Scientist: The target is acyl carrier protein from Synechococcaceae: MGESLPDKQELQDRLIEILHRISGADPSTIKPESLLMEDIGIDSLGFYEILIEADTSFGIRIKEEDLLKFRTVADIQSHLESLDIQPTHAETT

The starting nanobody, numbered sequentially, is: QVQLQESGGGVVGPGGSLRLACAFSGRGLRIILAAWFRQTPGEERDFVAAIGQSGSGTSYGDFVEGRFTITRDNAKNTVNLQMNFLKPEDTADYYCAARVSVRGSPGDDYWGQGTQVTVSS

Predicted starting complex, target first:
Amino acid sequence: MGESLPDKQELQDRLIEILHRISGADPSTIKPESLLMEDIGIDSLGFYEILIEADTSFGIRIKEEDLLKFRTVADIQSHLESLDIQPTHAETT
Amino acid sequence: QVQLQESGGGVVGPGGSLRLACAFSGRGLRIILAAWFRQTPGEERDFVAAIGQSGSGTSYGDFVEGRFTITRDNAKNTVNLQMNFLKPEDTADYYCAARVSVRGSPGDDYWGQGTQVTVSS
Repeated sequence: MGESLPDKQELQDRLIEILHRISGADPSTIKPESLLMEDIGIDSLGFYEILIEADTSFGIRIKEEDLLKFRTVADIQSHLESLDIQPTHAETT
Repeated sequence: QVQLQESGGGVVGPGGSLRLACAFSGRGLRIILAAWFRQTPGEERDFVAAIGQSGSGTSYGDFVEGRFTITRDNAKNTVNLQMNFLKPEDTADYYCAARVSVRGSPGDDYWGQGTQVTVSS
């Protein structure tokens, strides 16, 4: 059967690890729907830690204005995926 | 407990340089993240720079444009901001903030009282 998208899964695994390091939250409790502040415990400086780790771990620069709008883990994941998506070489017949 | 002291602010001419320092005192501390922010009178606070636990992870506000460098001195528990090619628009109160772990704790946030930087001819 078709394989999943390993880039998405690797991103998610890396993001969970980053959030664990920043918050101390148990990786097994971090879900896409987890609230960054209420469930994971990210505070104001914790958001800037996410900014550092995104650059360090993914080479992705997150704008502060976007960073401050994130509510859930899925919000970060989707943002990283949107920045990581690049036009691929289109094949012509 | 952990105490944070800012220093290095002052008055400098355009094109000049200043070095800000954020010193942390306390036993068994580890600086997990340190950051500099600035606030101009009548405006919102701007993010200037941040440095992570590894010391190699850094991020800068867009307006920095390669003119500032954040570093940390592990031996002295200090975080420095080297500011070069200063412009009048860099005039602001500069605030150090950090997440600091004591004896392996998850860390708490600490904020400085600010140090004034004035760039004028």

All structures and changes in binding here are predictions, not measurements.

What does R99G do? In the binder's CDR3, Arg99 forms salt bridges with target Asp43 and Glu49 and hydrogen-bonds to the Ile22 backbone.

Colleague: Predicted binding is reduced. Glycine only grazes target Leu45, and losing the charge pairing probably explains the drop.

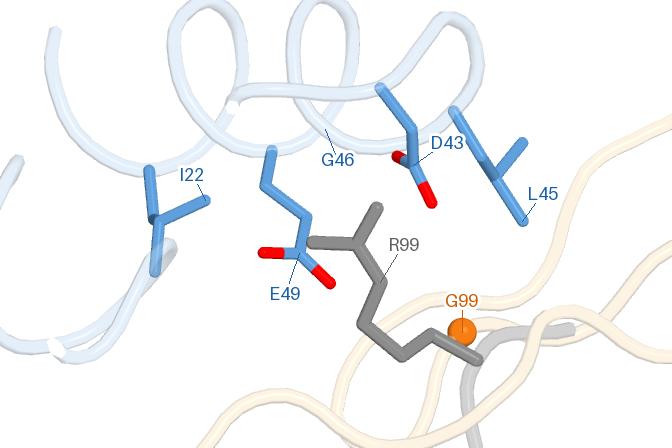
R99G near target Ile22, Asp43 and Glu49, with old side chains gray, new ones orange and target residues blue. Throughout, dashed lines are the polar contacts of just the one model drawn; a bond that most other predictions lack is treated as absent in the text.

Scientist: And R99T+D109F? This also replaces CDR3's Asp109, which rests against target Leu45, close to the like-charged Asp43.

Colleague: It scores far below the starting design. No reliable pose emerges, so contacts cannot explain the result.

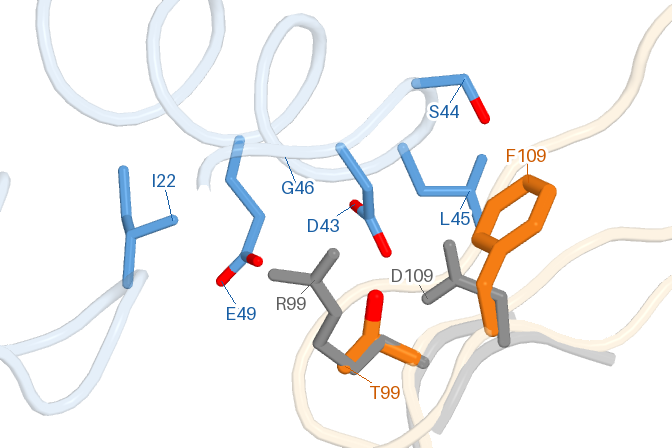
R99T+D109F overlaid on the starting pose, near target Asp43, Leu45 and Glu49.

Scientist: What about I32R+L33M in CDR1? Ile32 hardly reaches target Glu49, while Leu33 lies against Leu45, Tyr48 and Glu49.

Colleague: Predicted binding is improved, making this the baseline. Arg32 pairs with target Glu49 and hydrogen-bonds to the Arg21 backbone. Met33 contacts Tyr48 and Glu49, and the binder's Arg99 now meets Leu45. Either mutation could be responsible.

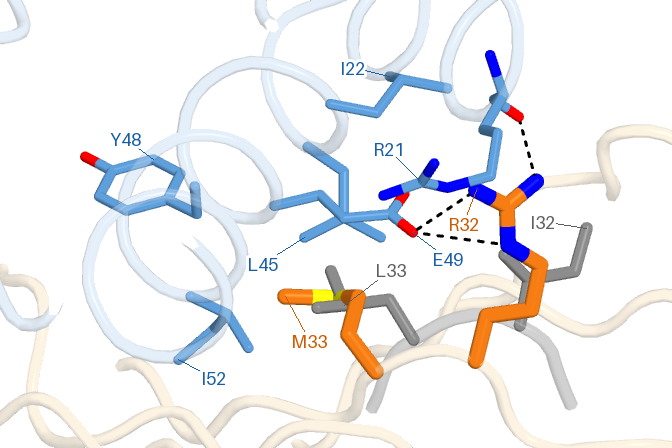
I32R+L33M beside target Arg21, Tyr48 and Glu49.

Scientist: Next is G52E+R99E. Gly52 in CDR2 brushes target Ile52, and Arg99 holds its salt bridges.

Colleague: That comes out far behind in the prediction. Glu52 approaches target Glu53, Glu99 faces Asp43 and Glu49, and the binder's Arg32 loses its bonds. Repulsion from this acidic surface likely outweighs a new salt bridge between binder Asp62 and target Arg61.

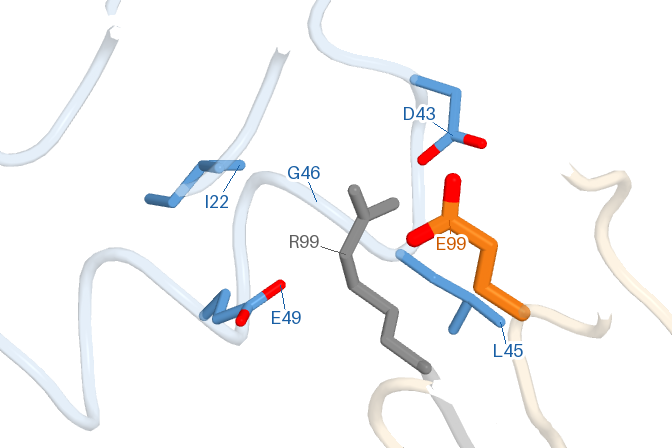
R99E near target Asp43 and Glu49.

Scientist: How does R99K fare, given arginine's bonds to target Ile22, Asp43 and Glu49?

Colleague: It is predicted to be tolerated, and the baseline keeps arginine. Lysine pairs with target Asp43 and lies along Leu45 and Glu49, while binder Arg32 picks up the Ile22 backbone. A long, positive side chain seems to be what counts.

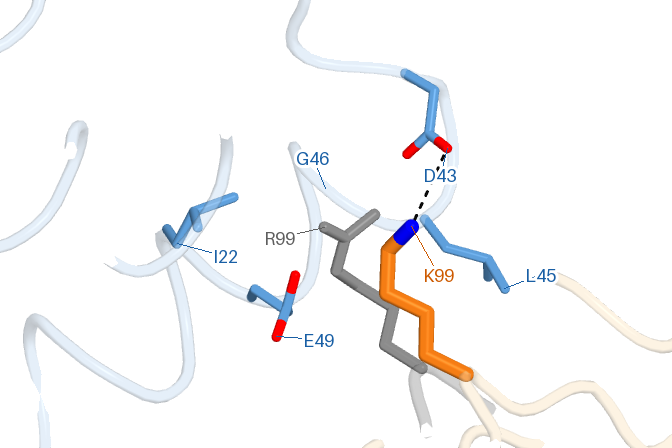
R99K near target Asp43, Leu45 and Glu49.

Scientist: And R99Y+D109T, replacing both that salt-bridging arginine and the aspartate beside target Asp43?

Colleague: The pair is predicted to be severely damaging. Thr109 hydrogen-bonds to target Asp43, but Tyr99 only skims Ile22, Asp43 and Leu45. I suspect the missing positive charge, though this design cannot separate the mutations.

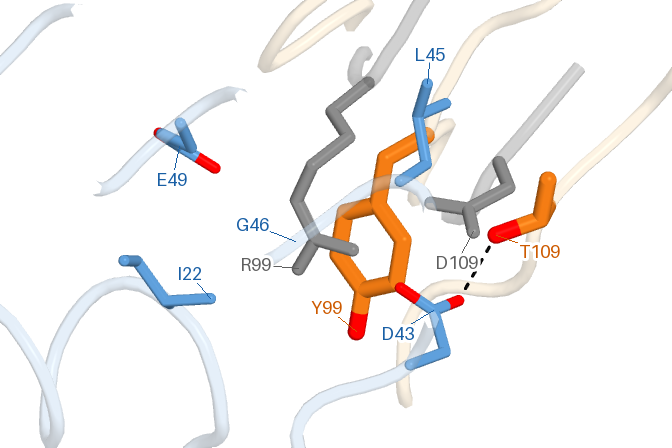
R99Y+D109T near target Ile22, Asp43 and Leu45.

Scientist: What happens with S56V+G57T in CDR2? Ser56 grazes target Asp55, and Gly57 has only faint contact with Ile52, Asp55 and Thr56.

Colleague: This scores above the baseline and replaces it. Thr57 settles against the target's helix at Ile52 and Asp55 and hydrogen-bonds to Thr56. Val56 makes no lasting contact, so the threonine is the likelier contributor, though neither is tested alone.

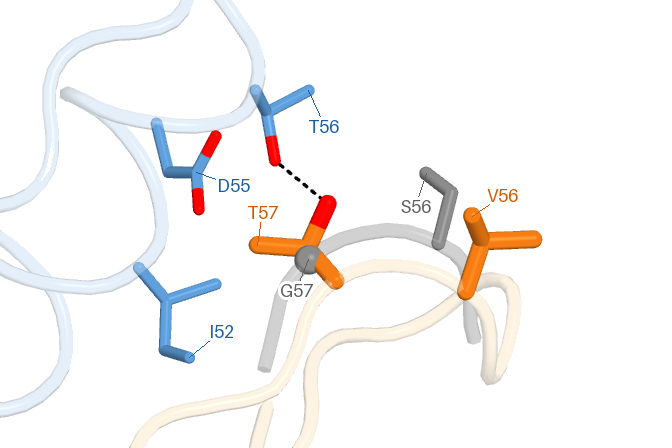
S56V+G57T beside target Ile52, Asp55 and Thr56.

Scientist: Does I51V matter? This CDR2 isoleucine just brushes target Ile52.

Colleague: Predicted binding is essentially unchanged, so Ile51 stays. Valine is equally peripheral, which may be why. Binder Met33 gains contact with target Ile52, and Phe47 with Leu51, without evident benefit.

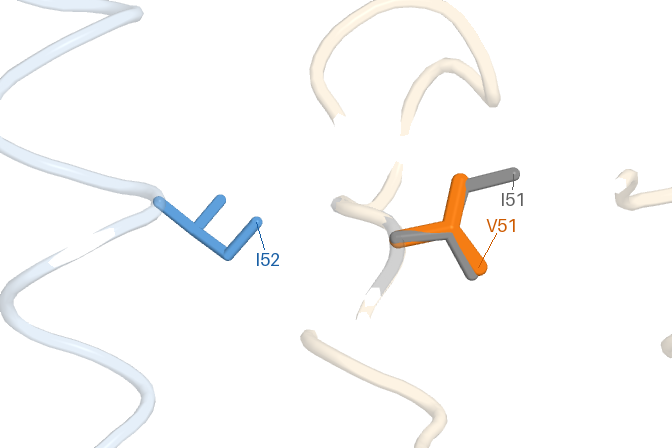
I51V near target Ile52.

Scientist: What about R99Y alone, in place of the arginine bonded to target Ile22, Asp43 and Glu49?

Colleague: It scores far below the baseline. Tyrosine makes only glancing contact with target Ile22, Leu45 and Glu49. A rigid, neutral ring apparently cannot replace a flexible cation, which could suffice to explain R99Y+D109T.

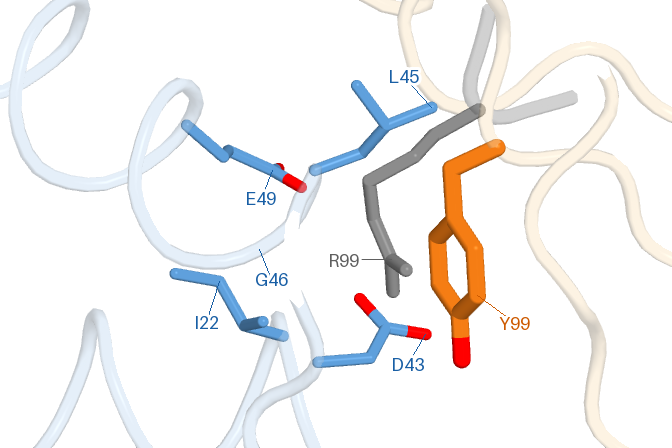
R99Y near target Ile22, Leu45 and Glu49.

Scientist: And T57R? Thr57 sits against target Ile52 and Asp55 and hydrogen-bonds to Thr56.

Colleague: Predicted binding is sharply reduced. Arginine forms a salt bridge with target Asp55 and still touches Thr56, but loses the hydrogen bond and the Ile52 contact. A compact fit seems to matter more here than charge.

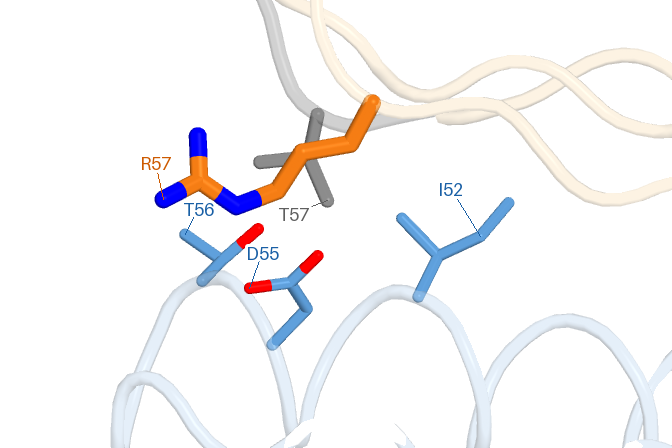
T57R beside target Ile52, Asp55 and Thr56.

Scientist: What does R32Q+R99I do? Both arginines pair with target Glu49; Arg32 also binds Arg21's backbone, and Arg99 binds Asp43 and Ile22's backbone.

Colleague: It comes out behind in the prediction. Gln32 hydrogen-bonds to target Glu49 and Ile99 rests on Leu45 and Glu49, but the salt bridges and backbone bonds disappear. Earlier designs point toward position 99 as the cause.

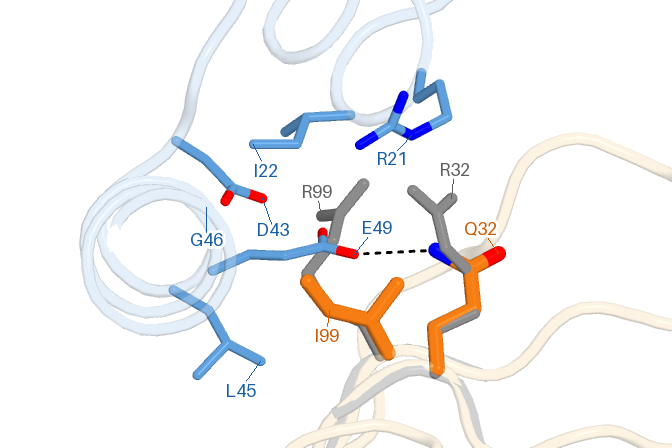
R32Q+R99I near target Arg21, Ile22, Asp43 and Glu49.

Scientist: How about A35I+T58W? Ala35 in CDR1 has no consistent contact, and Thr58 in CDR2 skims target Ile52, Asp55 and Arg61.

Colleague: Together they are predicted to be very damaging. Ile35 reaches target Tyr48, and Trp58 lies against Leu51, Asp55 and Arg61. However, the binder's Phe37 loses Leu45, and its Thr57 loses Ile52 and Asp55. The added bulk may displace more useful packing.

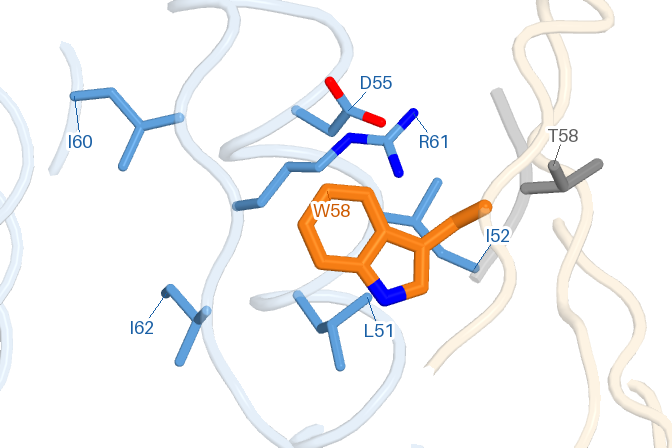
T58W near target Leu51, Asp55 and Arg61.

Scientist: And I51R+R99H? Binder Ile51 hardly touches target Ile52, while Arg99 bridges Asp43 and Glu49.

Colleague: That scores well below the baseline, a large drop. Arg51 stays peripheral. His99 touches target Ile22 and hydrogen-bonds to Glu49 but forms no salt bridge, and binder Arg32 loses its bonds. Histidine, shorter and mostly neutral, is probably a poor substitute, though Arg51 may contribute.

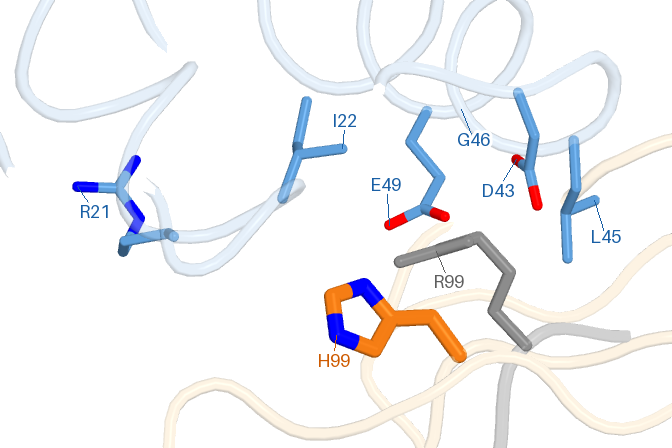
R99H near target Ile22, Asp43 and Glu49.

Scientist: What about R32S alone? Arg32 bonds to target Glu49 and the Arg21 backbone.

Colleague: It scores level with the baseline, which stands. Serine hydrogen-bonds to target Glu49, and binder Met33 gains Ile52. The salt bridge from position 32 appears dispensable.

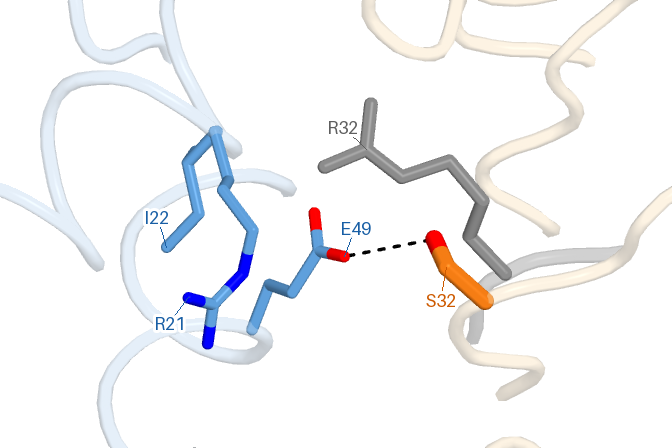
R32S near target Arg21 and Glu49.

Scientist: And R32A, replacing the same arginine at target Arg21 and Glu49?

Colleague: Again predicted binding is about unchanged, and Arg32 stays. Alanine scarcely reaches target Glu49, so even the hydrogen bond seems optional. That suggests Met33 mattered more in I32R+L33M.

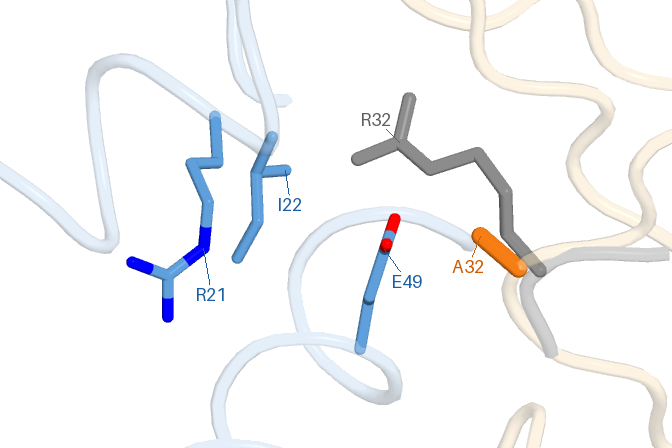
R32A near target Arg21 and Glu49.

Scientist: How does D109K fare? Asp109 touches target Leu45 and sits near the negative Asp43.

Colleague: Predicted binding is reduced. Lysine keeps target Leu45 but forms no salt bridge with Asp43, and binder Arg32 loses its pairing with Glu49. Perhaps another long cation fits poorly near the binder's Arg99; the contacts don't settle it.

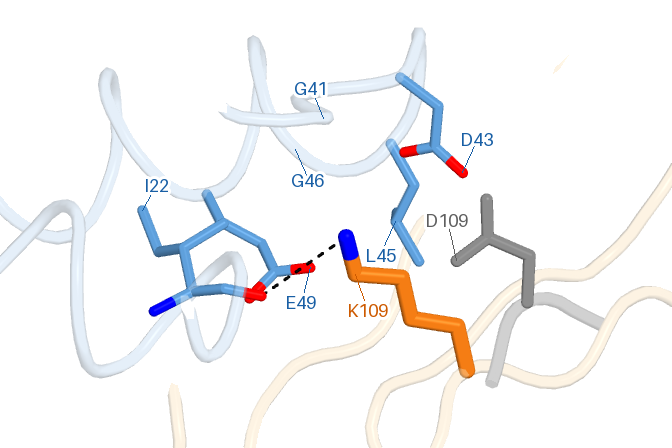
D109K near target Asp43, Leu45 and Glu49.

Scientist: What about R32Y+T57L? Arg32 holds target Arg21 and Glu49, and Thr57 meets Ile52, Asp55 and Thr56.

Colleague: This comes out far behind in the prediction. Tyr32 only grazes target Glu49. Leu57 touches Asp55 and Thr56 but, like arginine there, loses Ile52 and the hydrogen bond. That makes leucine the likelier cause, though tyrosine's bulk could also hurt.

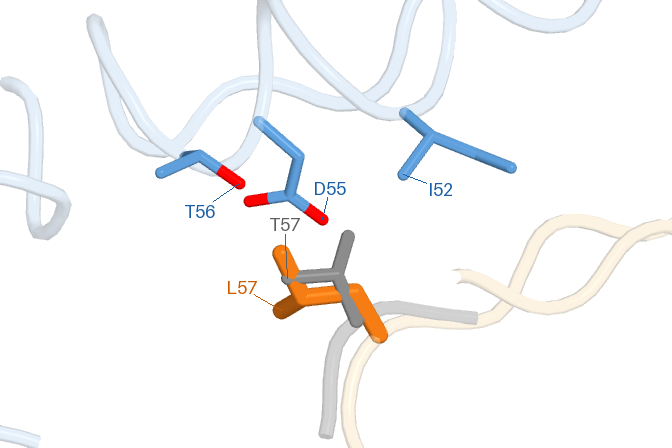
T57L beside target Ile52, Asp55 and Thr56.

Scientist: And D109S, again changing the aspartate next to target Asp43 and Leu45?

Colleague: It is predicted to be advantageous and becomes the baseline. Serine hydrogen-bonds to target Asp43 and keeps Leu45. Binder Met33 gains Ile52, while Arg99 gives up its Asp43 salt bridge. Trading repulsion for a hydrogen bond plausibly explains the gain.

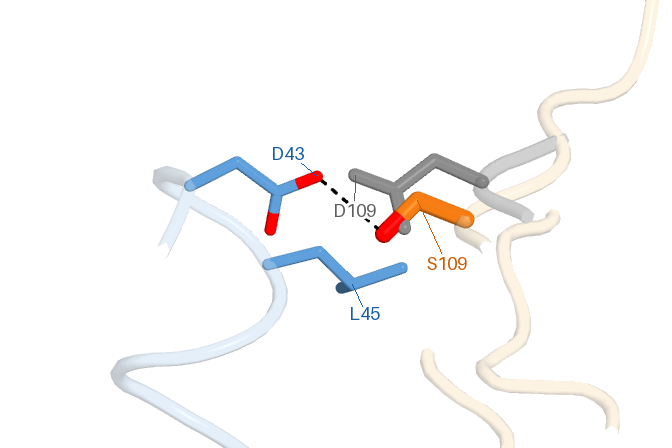
D109S beside target Asp43 and Leu45.

Scientist: Which design is best overall?

Colleague: That one, carrying I32R+L33M+S56V+G57T+D109S. Its predicted binding is greatly improved over the start, with a confidently modelled interface: QVQLQESGGGVVGPGGSLRLACAFSGRGLRIRMAAWFRQTPGEERDFVAAIGQSGVTTSYGDFVEGRFTITRDNAKNTVNLQMNFLKPEDTADYYCAARVSVRGSPGDSYWGQGTQVTVSS

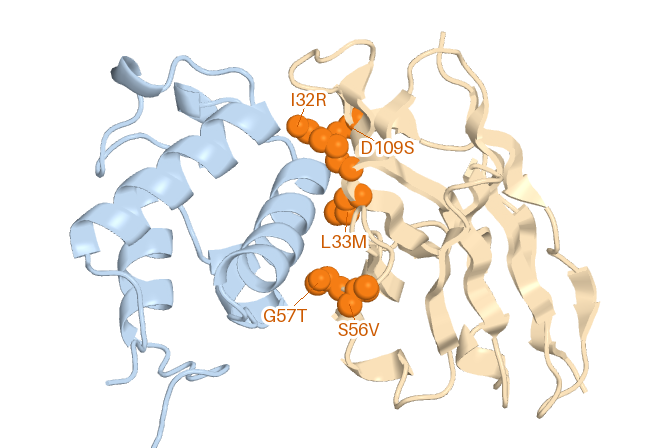
The final complex, with the target pale blue, the binder pale orange and mutated side chains as orange spheres.

Scientist: So what does this target want from a binder?

Colleague: The predictions favor hydrophobic cover over its helical Leu45, Tyr48 and Ile52, supplied by binder Met33, Ala50, Ala97 and the framework's Phe37, Phe47 and Trp111. Of these, only position 33 is varied.

Around that patch, they favor a long cation at binder position 99, arginine or lysine, facing target Glu49 and Asp43. Position 109 does best with a small, neutral serine bonding to Asp43, and position 57 with threonine, which combines packing on Ile52 with a hydrogen bond to Thr56. Position 32 accepts arginine, serine or alanine.

They disfavor neutral residues at 99, added acids facing the target's own, lysine at 109, longer side chains at 57, and enlarging 35 and 58 together. Even on this acidic target, a new salt bridge is not predicted to help when it costs a close fit.